Q: The target is a Bet v I/major latex protein domain-containing protein from Papaver, possibly just one domain of it: MAQLHKLGFEAETKCSADKYFGMFSYNVTQLPKFVPSMFKSVEITEGDGTSIGSSRLWKYTIEGPEMALKDRLTSFNKEKRSMAYEFTEGEIMNYYKTLNVKLDVVPKQCATGNGSFVKWSLEFEKVNADIPDPTAYMDALQLVTNELSSRLY

The starting design is a 66-residue minibinder: MSKKELLKRARKFFEKLKRLFKEINKKSKYGSSGGFDFILFAQAARSKFKDEPKEDIRKAVRKIYQ

Predicted complex (target, then binder):
């Protein structure tokens, strides 16, 4: 029986919490403009992008050739700047039974009101114990976060 | 370890993983482009050689994929 695993990271960014959270929610289709080295396209394929059940098609490059995946929004809280989604389709699903992603973004408490703290979490089940953890995806999110920190500042 | 030794060990490790990838792909529902094998190898190498600098591991993996 596959074991549930978890990876995550936290980072401080220069951009506001609303801008960072918005880039992965309200404005997600614009990611290729801000991080073209990583994202070829992001399309809303079902729903409005912020309702539970909204689906997205990602075309992206982490290492090597362009890949694709689809996900589906499973939770969304605008007030807390929190969202979660599950991967539903893509070559990655040959190797992982489940992949669930969560984003939490908190405003930095300071006199200027600028900046934010970002937490990405990934929970996953492997199809086989010998499958490595999806660390390349966490590394990619760290790189994206660094890029957005400067680009959305 | 030296970058030459890291590359040698990473190549041997990749040959082992190729057999695992081949077995999984026989049963795949979503097809195989071969591109995800590279991503999976990169992920596995990061774990296998975790005491080495991340950039040295990346360079070795890219060289092997070529």
């Amino acid at each position: 029986m596959a074991q549930l695993h978890k990876l995550g990271f936290e980072a401080e960014t220069k951009c506001s919490a609303d801008k960072y959270f918005g880039m992965f929610s309200y404005n997600v289709t614009q990611l290729p403009k801000f991080v073209p080295s990583m994202f070829k396209s992001v399309e809303i394929t079902e729903g409005d992008g912020t309702s539970i059940g909204s689906s997205r098609l990602w075309k992206y490059t982490i290492e090597g050739p362009e890949m694709a995946l689809k996900d589906r929004l499973t939770s969304f809280n605008k007030e807390k700047r929190s969202m979660a989604y599950e991967f539903t389709e893509g070559e990655i699903m040959n190797y992982y039974k489940t992949l669930n992603v969560k984003l939490d973004v908190v405003p930095k408490q300071c006199a200027t009101g600028n900046g934010s703290f970002v937490k990405w979490s990934l929970e996953f089940e492997k199809v086989n114990a010998d499958i490595p953890d999806p660390t390349a995806y966490m590394d990619a999110l760290q790189l994206v976060t660094n890029e957005l920190s400067s680009r959305l500042y | 370890m030296s970058k030459k030794e890291l590359l040698k060990r990473a190549r041997k490790f990749f040959e082992k993983l190729k057999r695992l990838f081949k077995e999984i792909n026989k049963k795949s529902k979503y097809g195989s482009s071969g591109g995800f094998d590279f991503i999976l190898f990169a992920q596995a190498a990061r774990s296998k050689f975790k005491d080495e600098p991340k950039e040295d591991i990346r360079k070795a993996v890219r060289k092997i994929y070529q």

Where do they meet?

A: The binder's first helix and following loop lie against target residues Glu89 to Tyr95, Asp130 and Ile131. Its second helix covers the target's Met67, Ile92, Tyr95 and Pro132, and its arginines reach the acidic Glu63 and Asp139. All structures and binding changes here come from computation, not experiment.

Q: Take that design as the baseline, replaced whenever a variant beats it. Substitutions are always in the binder, and the residues they contact are the target's. What does threonine in place of Asn25 do?

A: Asn25, in the first helix, hydrogen-bonds to Tyr95. Computed binding is essentially unchanged, so the baseline stays. Threonine finds no lasting partner, which suggests that this bond is dispensable.

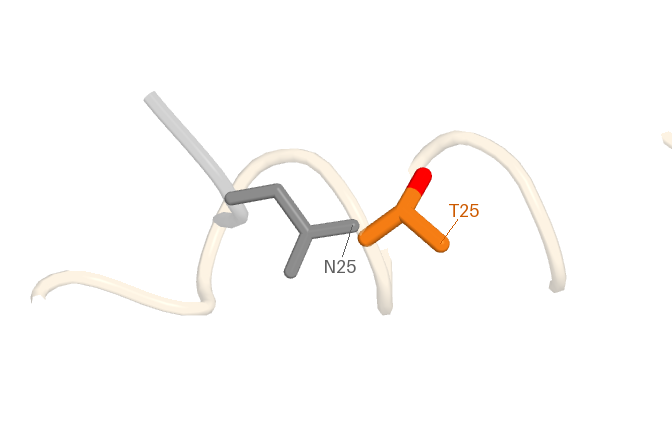
Threonine in place of Asn25, with the old binder overlaid on the new pose; close-ups show old side chains gray, new ones orange and target residues blue, though none is near enough here. Here and below, any dashes link polar atoms that lie close in one sampled model; the text follows the consensus of the predictions, so the two can differ.

Q: What about alanine in place of Tyr30 with phenylalanine in place of Leu40?

A: Tyr30, in the loop, rests against Glu89, Gly90, Met93 and Asn94; Leu40, in the second helix, meets Tyr95 and Pro132. The pair underperforms in silico and is dropped. Its pose is too uncertain to read, and neither substitution can be blamed separately.

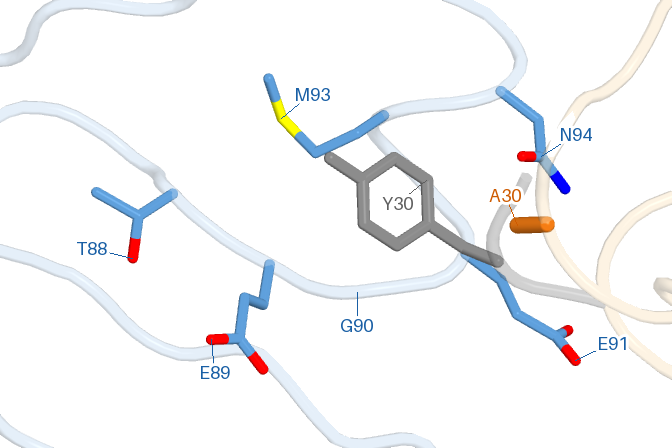
Alanine in place of Tyr30, near target Glu89, Gly90, Met93 and Asn94.

Q: And glutamine in place of Phe38?

A: Phe38, in the second helix, lies against Glu63 and Gly64. This substitution is predicted to improve binding and is kept. Glutamine only grazes those residues and Pro65, while the binder's Ile39 gains contact with target Ile62 and Glu63. An amide probably suits this acidic loop better than a hydrophobic ring does.

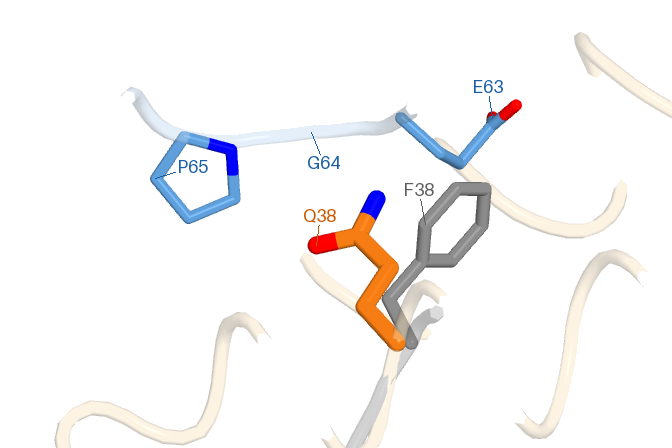
Glutamine in place of Phe38, beside target Glu63, Gly64 and Pro65.

Q: How does isoleucine in place of both Phe36 and Leu40 fare?

A: Phe36, also in the second helix, contacts Glu91, Ile92, Tyr95, Tyr96 and Tyr137; Leu40 touches Tyr95 and Pro132. Computed binding goes up, and both substitutions join the baseline. Ile36 meets Met67, Glu91, Ile92 and Tyr95, Ile40 keeps leucine's partners, and the binder's Gln43 gains a hydrogen bond to Tyr96. Compact hydrophobic side chains may seat the helix better, though the credit cannot be divided.

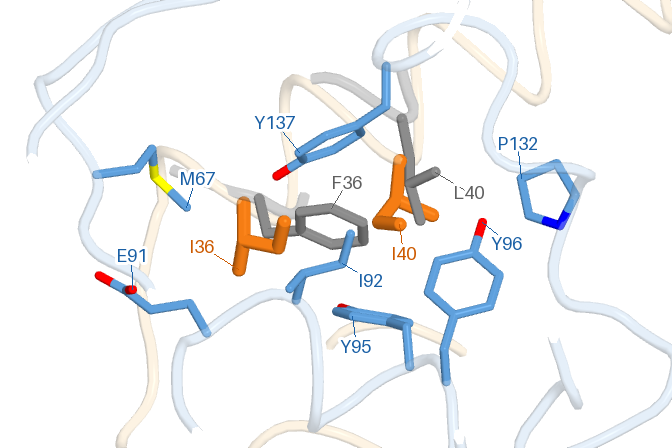
Isoleucine in place of Phe36 and Leu40, with target Met67, Ile92, Tyr95 and Pro132.

Q: What happens with aspartate in place of Asn25 and histidine in place of Gln43?

A: Asn25 now just brushes Tyr95. Gln43, in the second helix, hydrogen-bonds to Tyr96 and the backbone of Asp133 and Ala136. The variant is inferior by the score and is discarded. Asp25 has no stable contact, and His43 holds only Ala136. A rigid ring may be unable to reproduce glutamine's bonds, although the aspartate could also contribute.

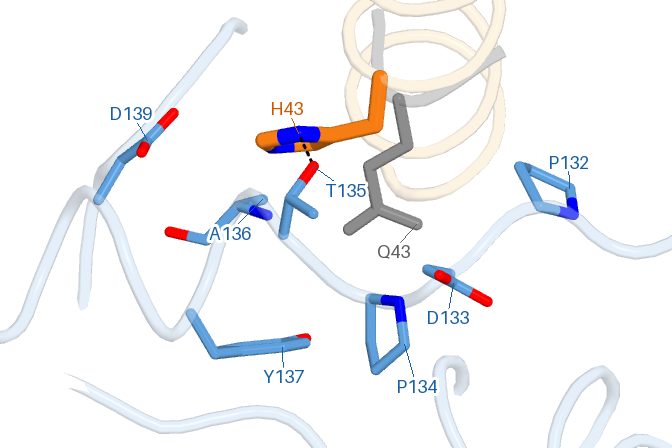
Histidine in place of Gln43, along target Pro132 to Tyr137.

Q: And lysine in place of Ser33 with leucine in place of Ile40?

A: Ser33, in the loop, skims Glu91, while Ile40 sits against Tyr95 and Pro132. Computed binding goes down sharply, so neither is kept. Lys33 finds no steady partner. Leu40 retains both of isoleucine's, but the pose shifts and the first helix loses contacts with Tyr95 and Asp130. That displacement may explain the drop, and either substitution could cause it.

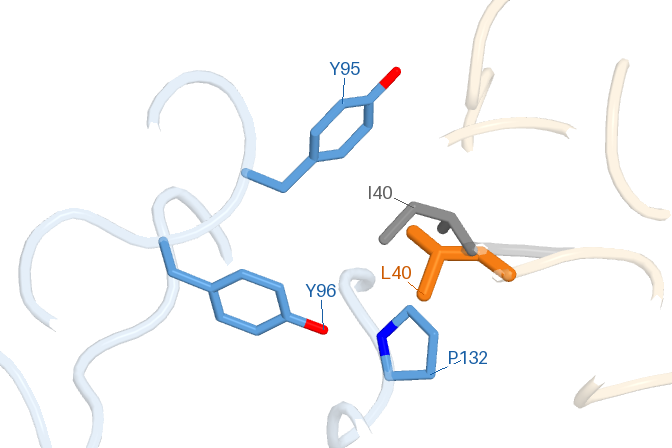
Leucine in place of Ile40, beside target Tyr95, Tyr96 and Pro132.

Q: What does leucine in place of Tyr30 do?

A: Tyr30 spans Glu89, Gly90, Met93 and Asn94, with a backbone hydrogen bond to Asn94. The substitution is predicted to destabilize the complex greatly and is rejected. Leucine touches only Tyr95, and the first helix again loses contacts with Tyr95 and Asp130. Possibly leucine settles in a different spot and disturbs its neighbors.

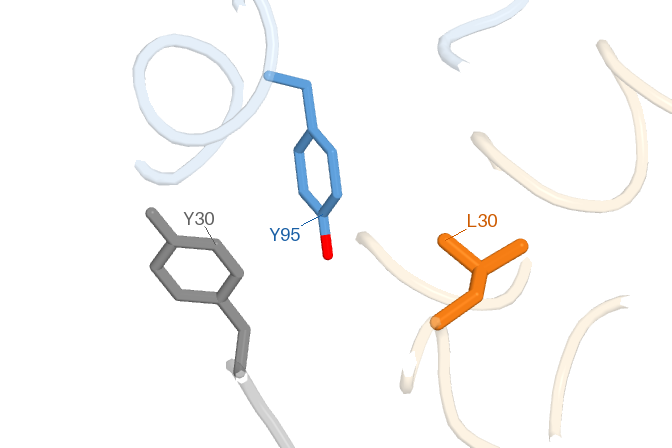
Leucine in place of Tyr30, near target Tyr95, with the old binder overlaid on the new pose.

Q: How about methionine in place of Arg46 and alanine in place of Arg58?

A: Arg46, in the second helix, touches Thr135 and forms a salt bridge with Asp139; Arg58, in the third, leans on Glu63. This pair is far inferior by the score and is dropped. The binder adopts a different pose, with Met46 against Glu91 and Asn94 and Ala58 against Tyr95. Positive charges facing the target's acids probably help orient it.

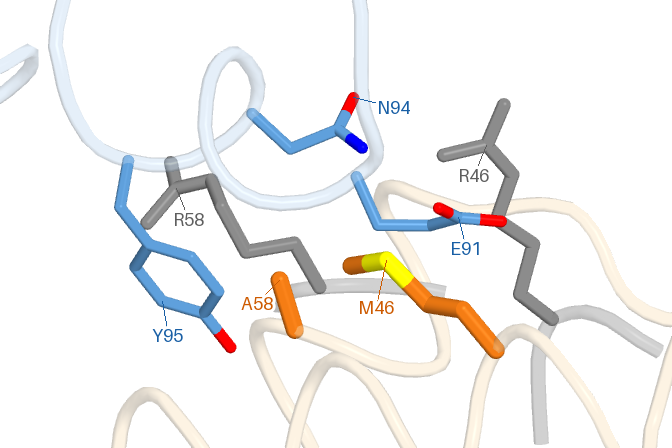
Methionine in place of Arg46 and alanine in place of Arg58, near target Glu91, Asn94 and Tyr95, with the old binder overlaid on the new pose.

Q: And histidine in place of Leu20?

A: Leu20, in the first helix, contacts Asp130 and Ile131. The variant ties with the baseline in silico and is not adopted. Histidine only brushes Asn128 and Asp130, so close hydrophobic packing seems unnecessary here.

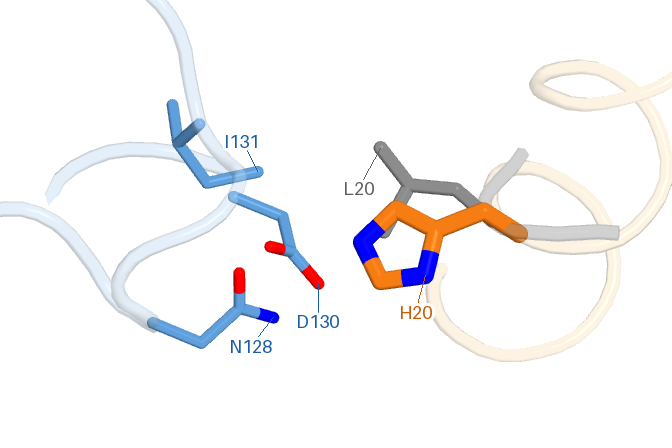
Histidine in place of Leu20, beside target Asn128, Asp130 and Ile131.

Q: What comes of methionine in place of Ile36?

A: Ile36 lies among Met67, Glu91, Ile92 and Tyr95. Computed binding holds about level, and isoleucine stays. Methionine reaches the same partners, suggesting that this largely hydrophobic patch accepts either a branched or a flexible nonpolar chain.

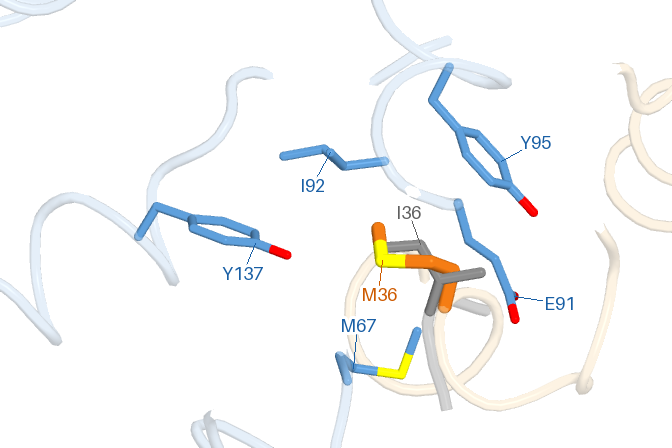
Methionine in place of Ile36, among target Met67, Glu91, Ile92 and Tyr95.

Q: And the trial of asparagine in place of Asp37?

A: Asp37, in the second helix, hydrogen-bonds to Tyr95. The substitution is predicted to impair binding, so the baseline stands. Asparagine contacts Met67 and forms hydrogen bonds with Glu91 and Tyr95, but the pose shifts and the first helix loses packing against Tyr95 and Asp130. In this setting, those losses may outweigh the local gains.

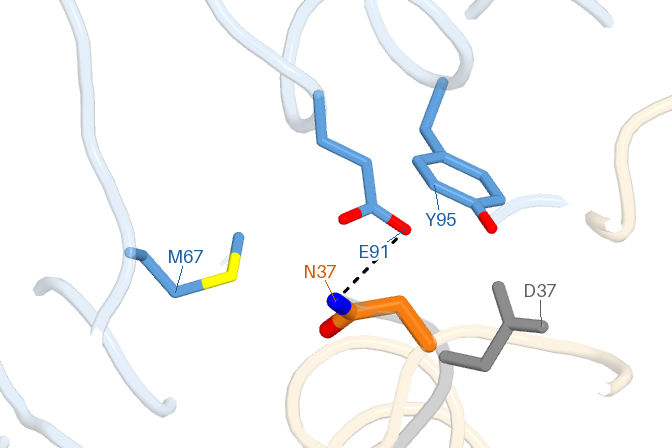
Asparagine in place of Asp37, with target Met67, Glu91 and Tyr95.

Q: What about lysine in place of Tyr30?

A: Tyr30 still covers Glu89, Gly90, Met93 and Asn94. The two designs are comparable by the score, and tyrosine remains. Lysine makes no persistent contact, and the binder's Lys29 and Gly31 lose their backbone bonds to Asn94. The contacts don't explain this tolerance, but it implies that losing the ring cannot alone account for leucine's result.

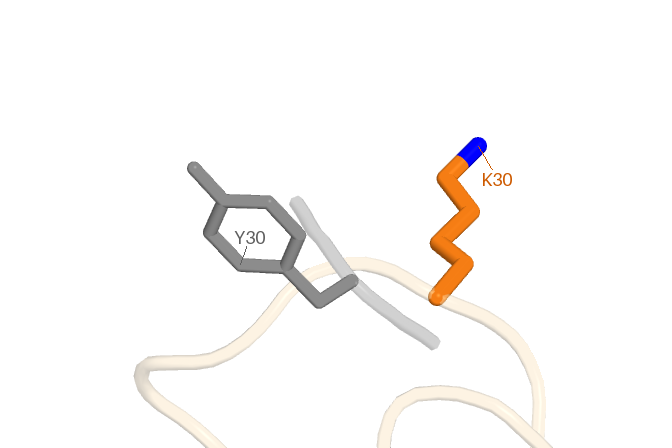
Lysine in place of Tyr30, with the old binder overlaid on the new pose and no target residue near enough to draw.

Q: And valine in place of both Ile24 and Ile40?

A: Ile24, in the first helix, touches Asn94 and Tyr95; Ile40 touches Tyr95 and Pro132. Predicted binding hardly moves, and the isoleucines stay. Val24 loses its hold, while Val40 keeps both partners. The pose shifts, bringing the binder's Tyr30 against Tyr95 and Ile131, which may compensate.

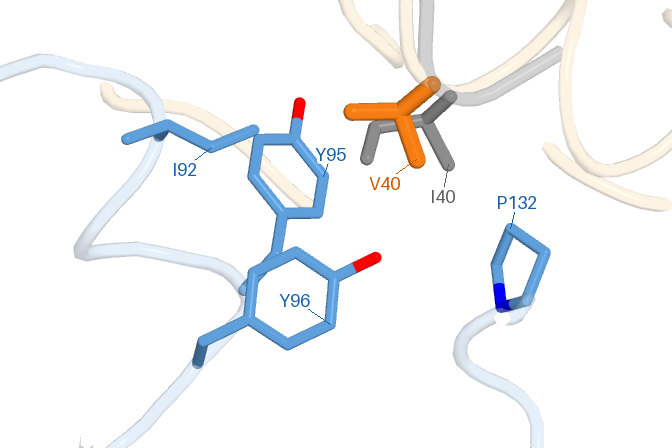
Valine in place of Ile40, near target Ile92, Tyr95, Tyr96 and Pro132.

Q: What does tyrosine in place of Ala42 do?

A: Ala42, in the second helix, has no regular contact with the target. Tyrosine is predicted to stabilize the complex and enters the baseline. It lies against Glu63 and Ala136 and hydrogen-bonds to Asp139, which also gains a salt bridge from the binder's Arg58. The ring probably spans a gap that alanine leaves open, bringing a hydroxyl to the acid.

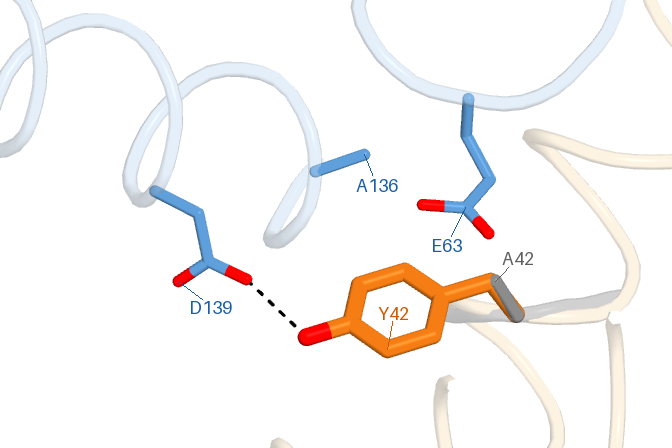
Tyrosine in place of Ala42, with target Glu63, Ala136 and Asp139.

Q: How about glutamate in place of Arg46?

A: Arg46 pairs with the negatively charged Asp139. Computed binding goes down, so arginine is retained. Glutamate hydrogen-bonds to Thr135 but puts a like charge beside Asp139, and the binder's Tyr42 loses its bond to that residue. Trading attraction for repulsion is the likely cost.

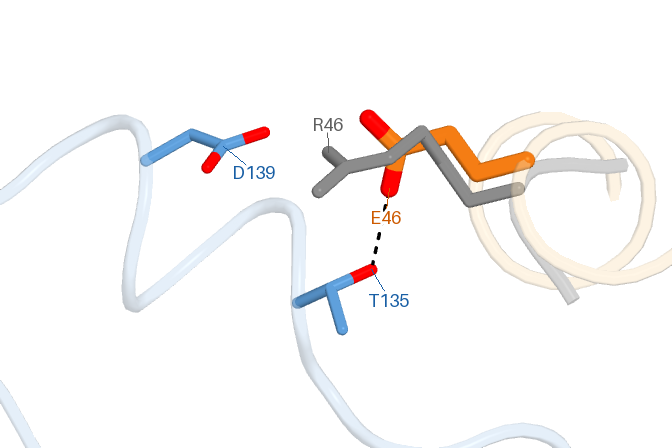
Glutamate in place of Arg46, beside target Thr135 and Asp139.

Q: And proline in place of Gly31?

A: Gly31, in the loop, makes a backbone hydrogen bond to Asn94. The trial is a draw in silico, and glycine stays. Proline, which has no backbone amide hydrogen, loses that bond and merely grazes Glu91. A new bond from the binder's Tyr30 to the backbone of Thr88 may offset the loss.

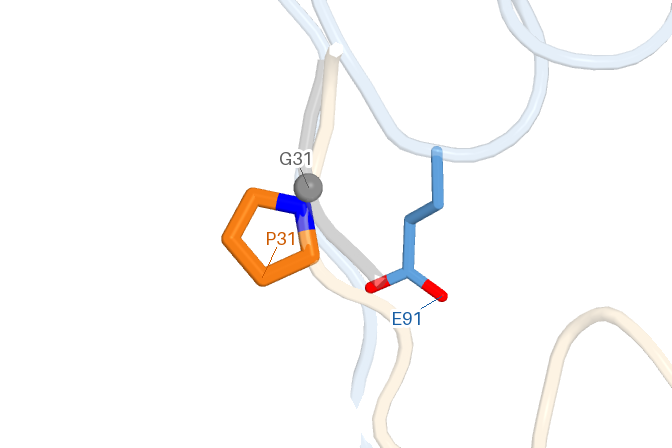
Proline in place of Gly31, near target Glu91.

Q: What about alanine in place of Ser28 together with asparagine in place of Asp37?

A: Ser28, in the loop, lightly touches Asn94, and Asp37 now only skims Tyr95. The pair outperforms the baseline in silico and is carried forward. Both contacts stay faint, while a backbone bond to Glu91 passes from the binder's Ser33 to its Gly34, which hardly explains the gain. Asparagine alone underperforms on the earlier baseline, so the difference could involve Ala28, Tyr42 or both.

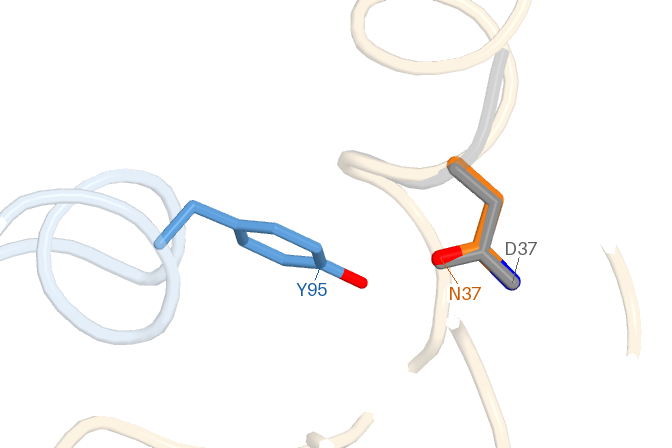
Asparagine in place of Asp37, beside target Tyr95.

Q: And leucine in place of Phe21 with valine in place of Ile39?

A: Phe21, in the first helix, brushes Tyr95; Ile39, in the second, rests on target Ile62 and Glu63. Together the substitutions are predicted to impair binding, and both are dropped. Leu21 still brushes Tyr95 and Val39 adds Met67, but the first helix loses contacts with Ile131 and Asn94. Smaller side chains may support the binder's position less well.

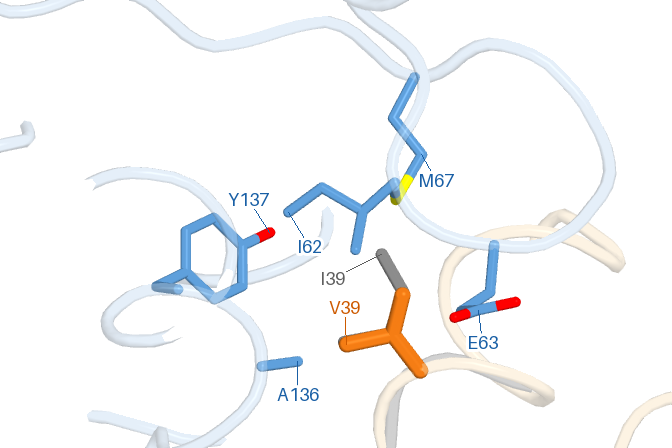
Valine in place of Ile39, near target Ile62, Glu63 and Met67.

Q: What does isoleucine in place of Phe21 do?

A: Phe21 has only that marginal contact with Tyr95. The variant is inferior by the score, so phenylalanine stays. Isoleucine's contact is just as slight, while the binder's Gln38 and Tyr42 lose their packing against Gly64 and Glu63, respectively. The ring may act indirectly, by helping to arrange the binder's helices.

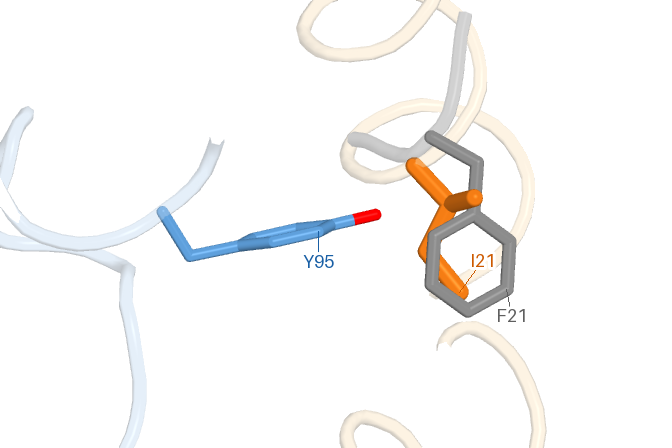
Isoleucine in place of Phe21, beside target Tyr95.

Q: Which design is best overall?

A: The one carrying Ala28, Ile36, Asn37, Gln38, Ile40 and Tyr42. It is far superior to the start by the score, and its interface is predicted with confidence: MSKKELLKRARKFFEKLKRLFKEINKKAKYGSSGGINQIIFYQAARSKFKDEPKEDIRKAVRKIYQ

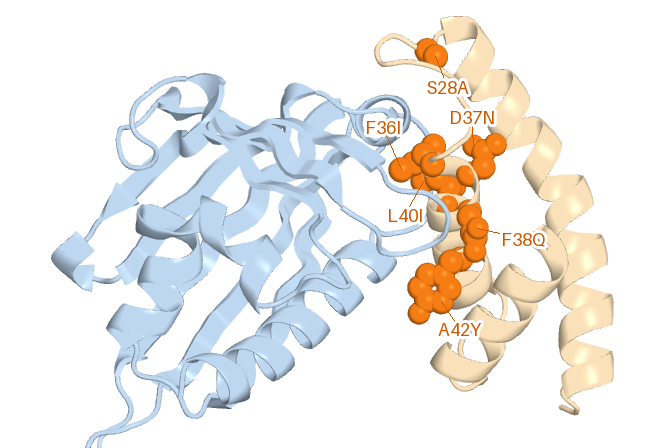
The whole final complex, with the target pale blue, the binder pale orange and side chains that differ from the start as orange spheres.

Q: What does this target want from a binder?

A: The predictions favor a nonpolar center with polar and positive residues around it. Binder positions 36 and 40 suit aliphatic side chains against the target's Met67, Ile92, Tyr95 and Pro132: isoleucine at both, with methionine tolerated at 36 and apparently valine at 40. Toward the target's Glu63 and Asp139, they favor glutamine at 38, tyrosine at 42 and arginine at 46, with further salt bridges from the binder's Lys54, Arg58 and Arg62. Glutamine at 43 supplies hydrogen bonds to target Tyr96 and the backbone of Asp133 and Ala136.

They also favor keeping the binder's Phe21 and Tyr30, although lysine is tolerated at 30, and there is some freedom at 20, 24, 25 and 31. Asparagine at 37 is favored only in the design that also has Ala28 and Tyr42. They disfavor leucine at 30, an acid at 46, removing the arginines at 46 and 58 together, and combining lysine at 33 with leucine at 40.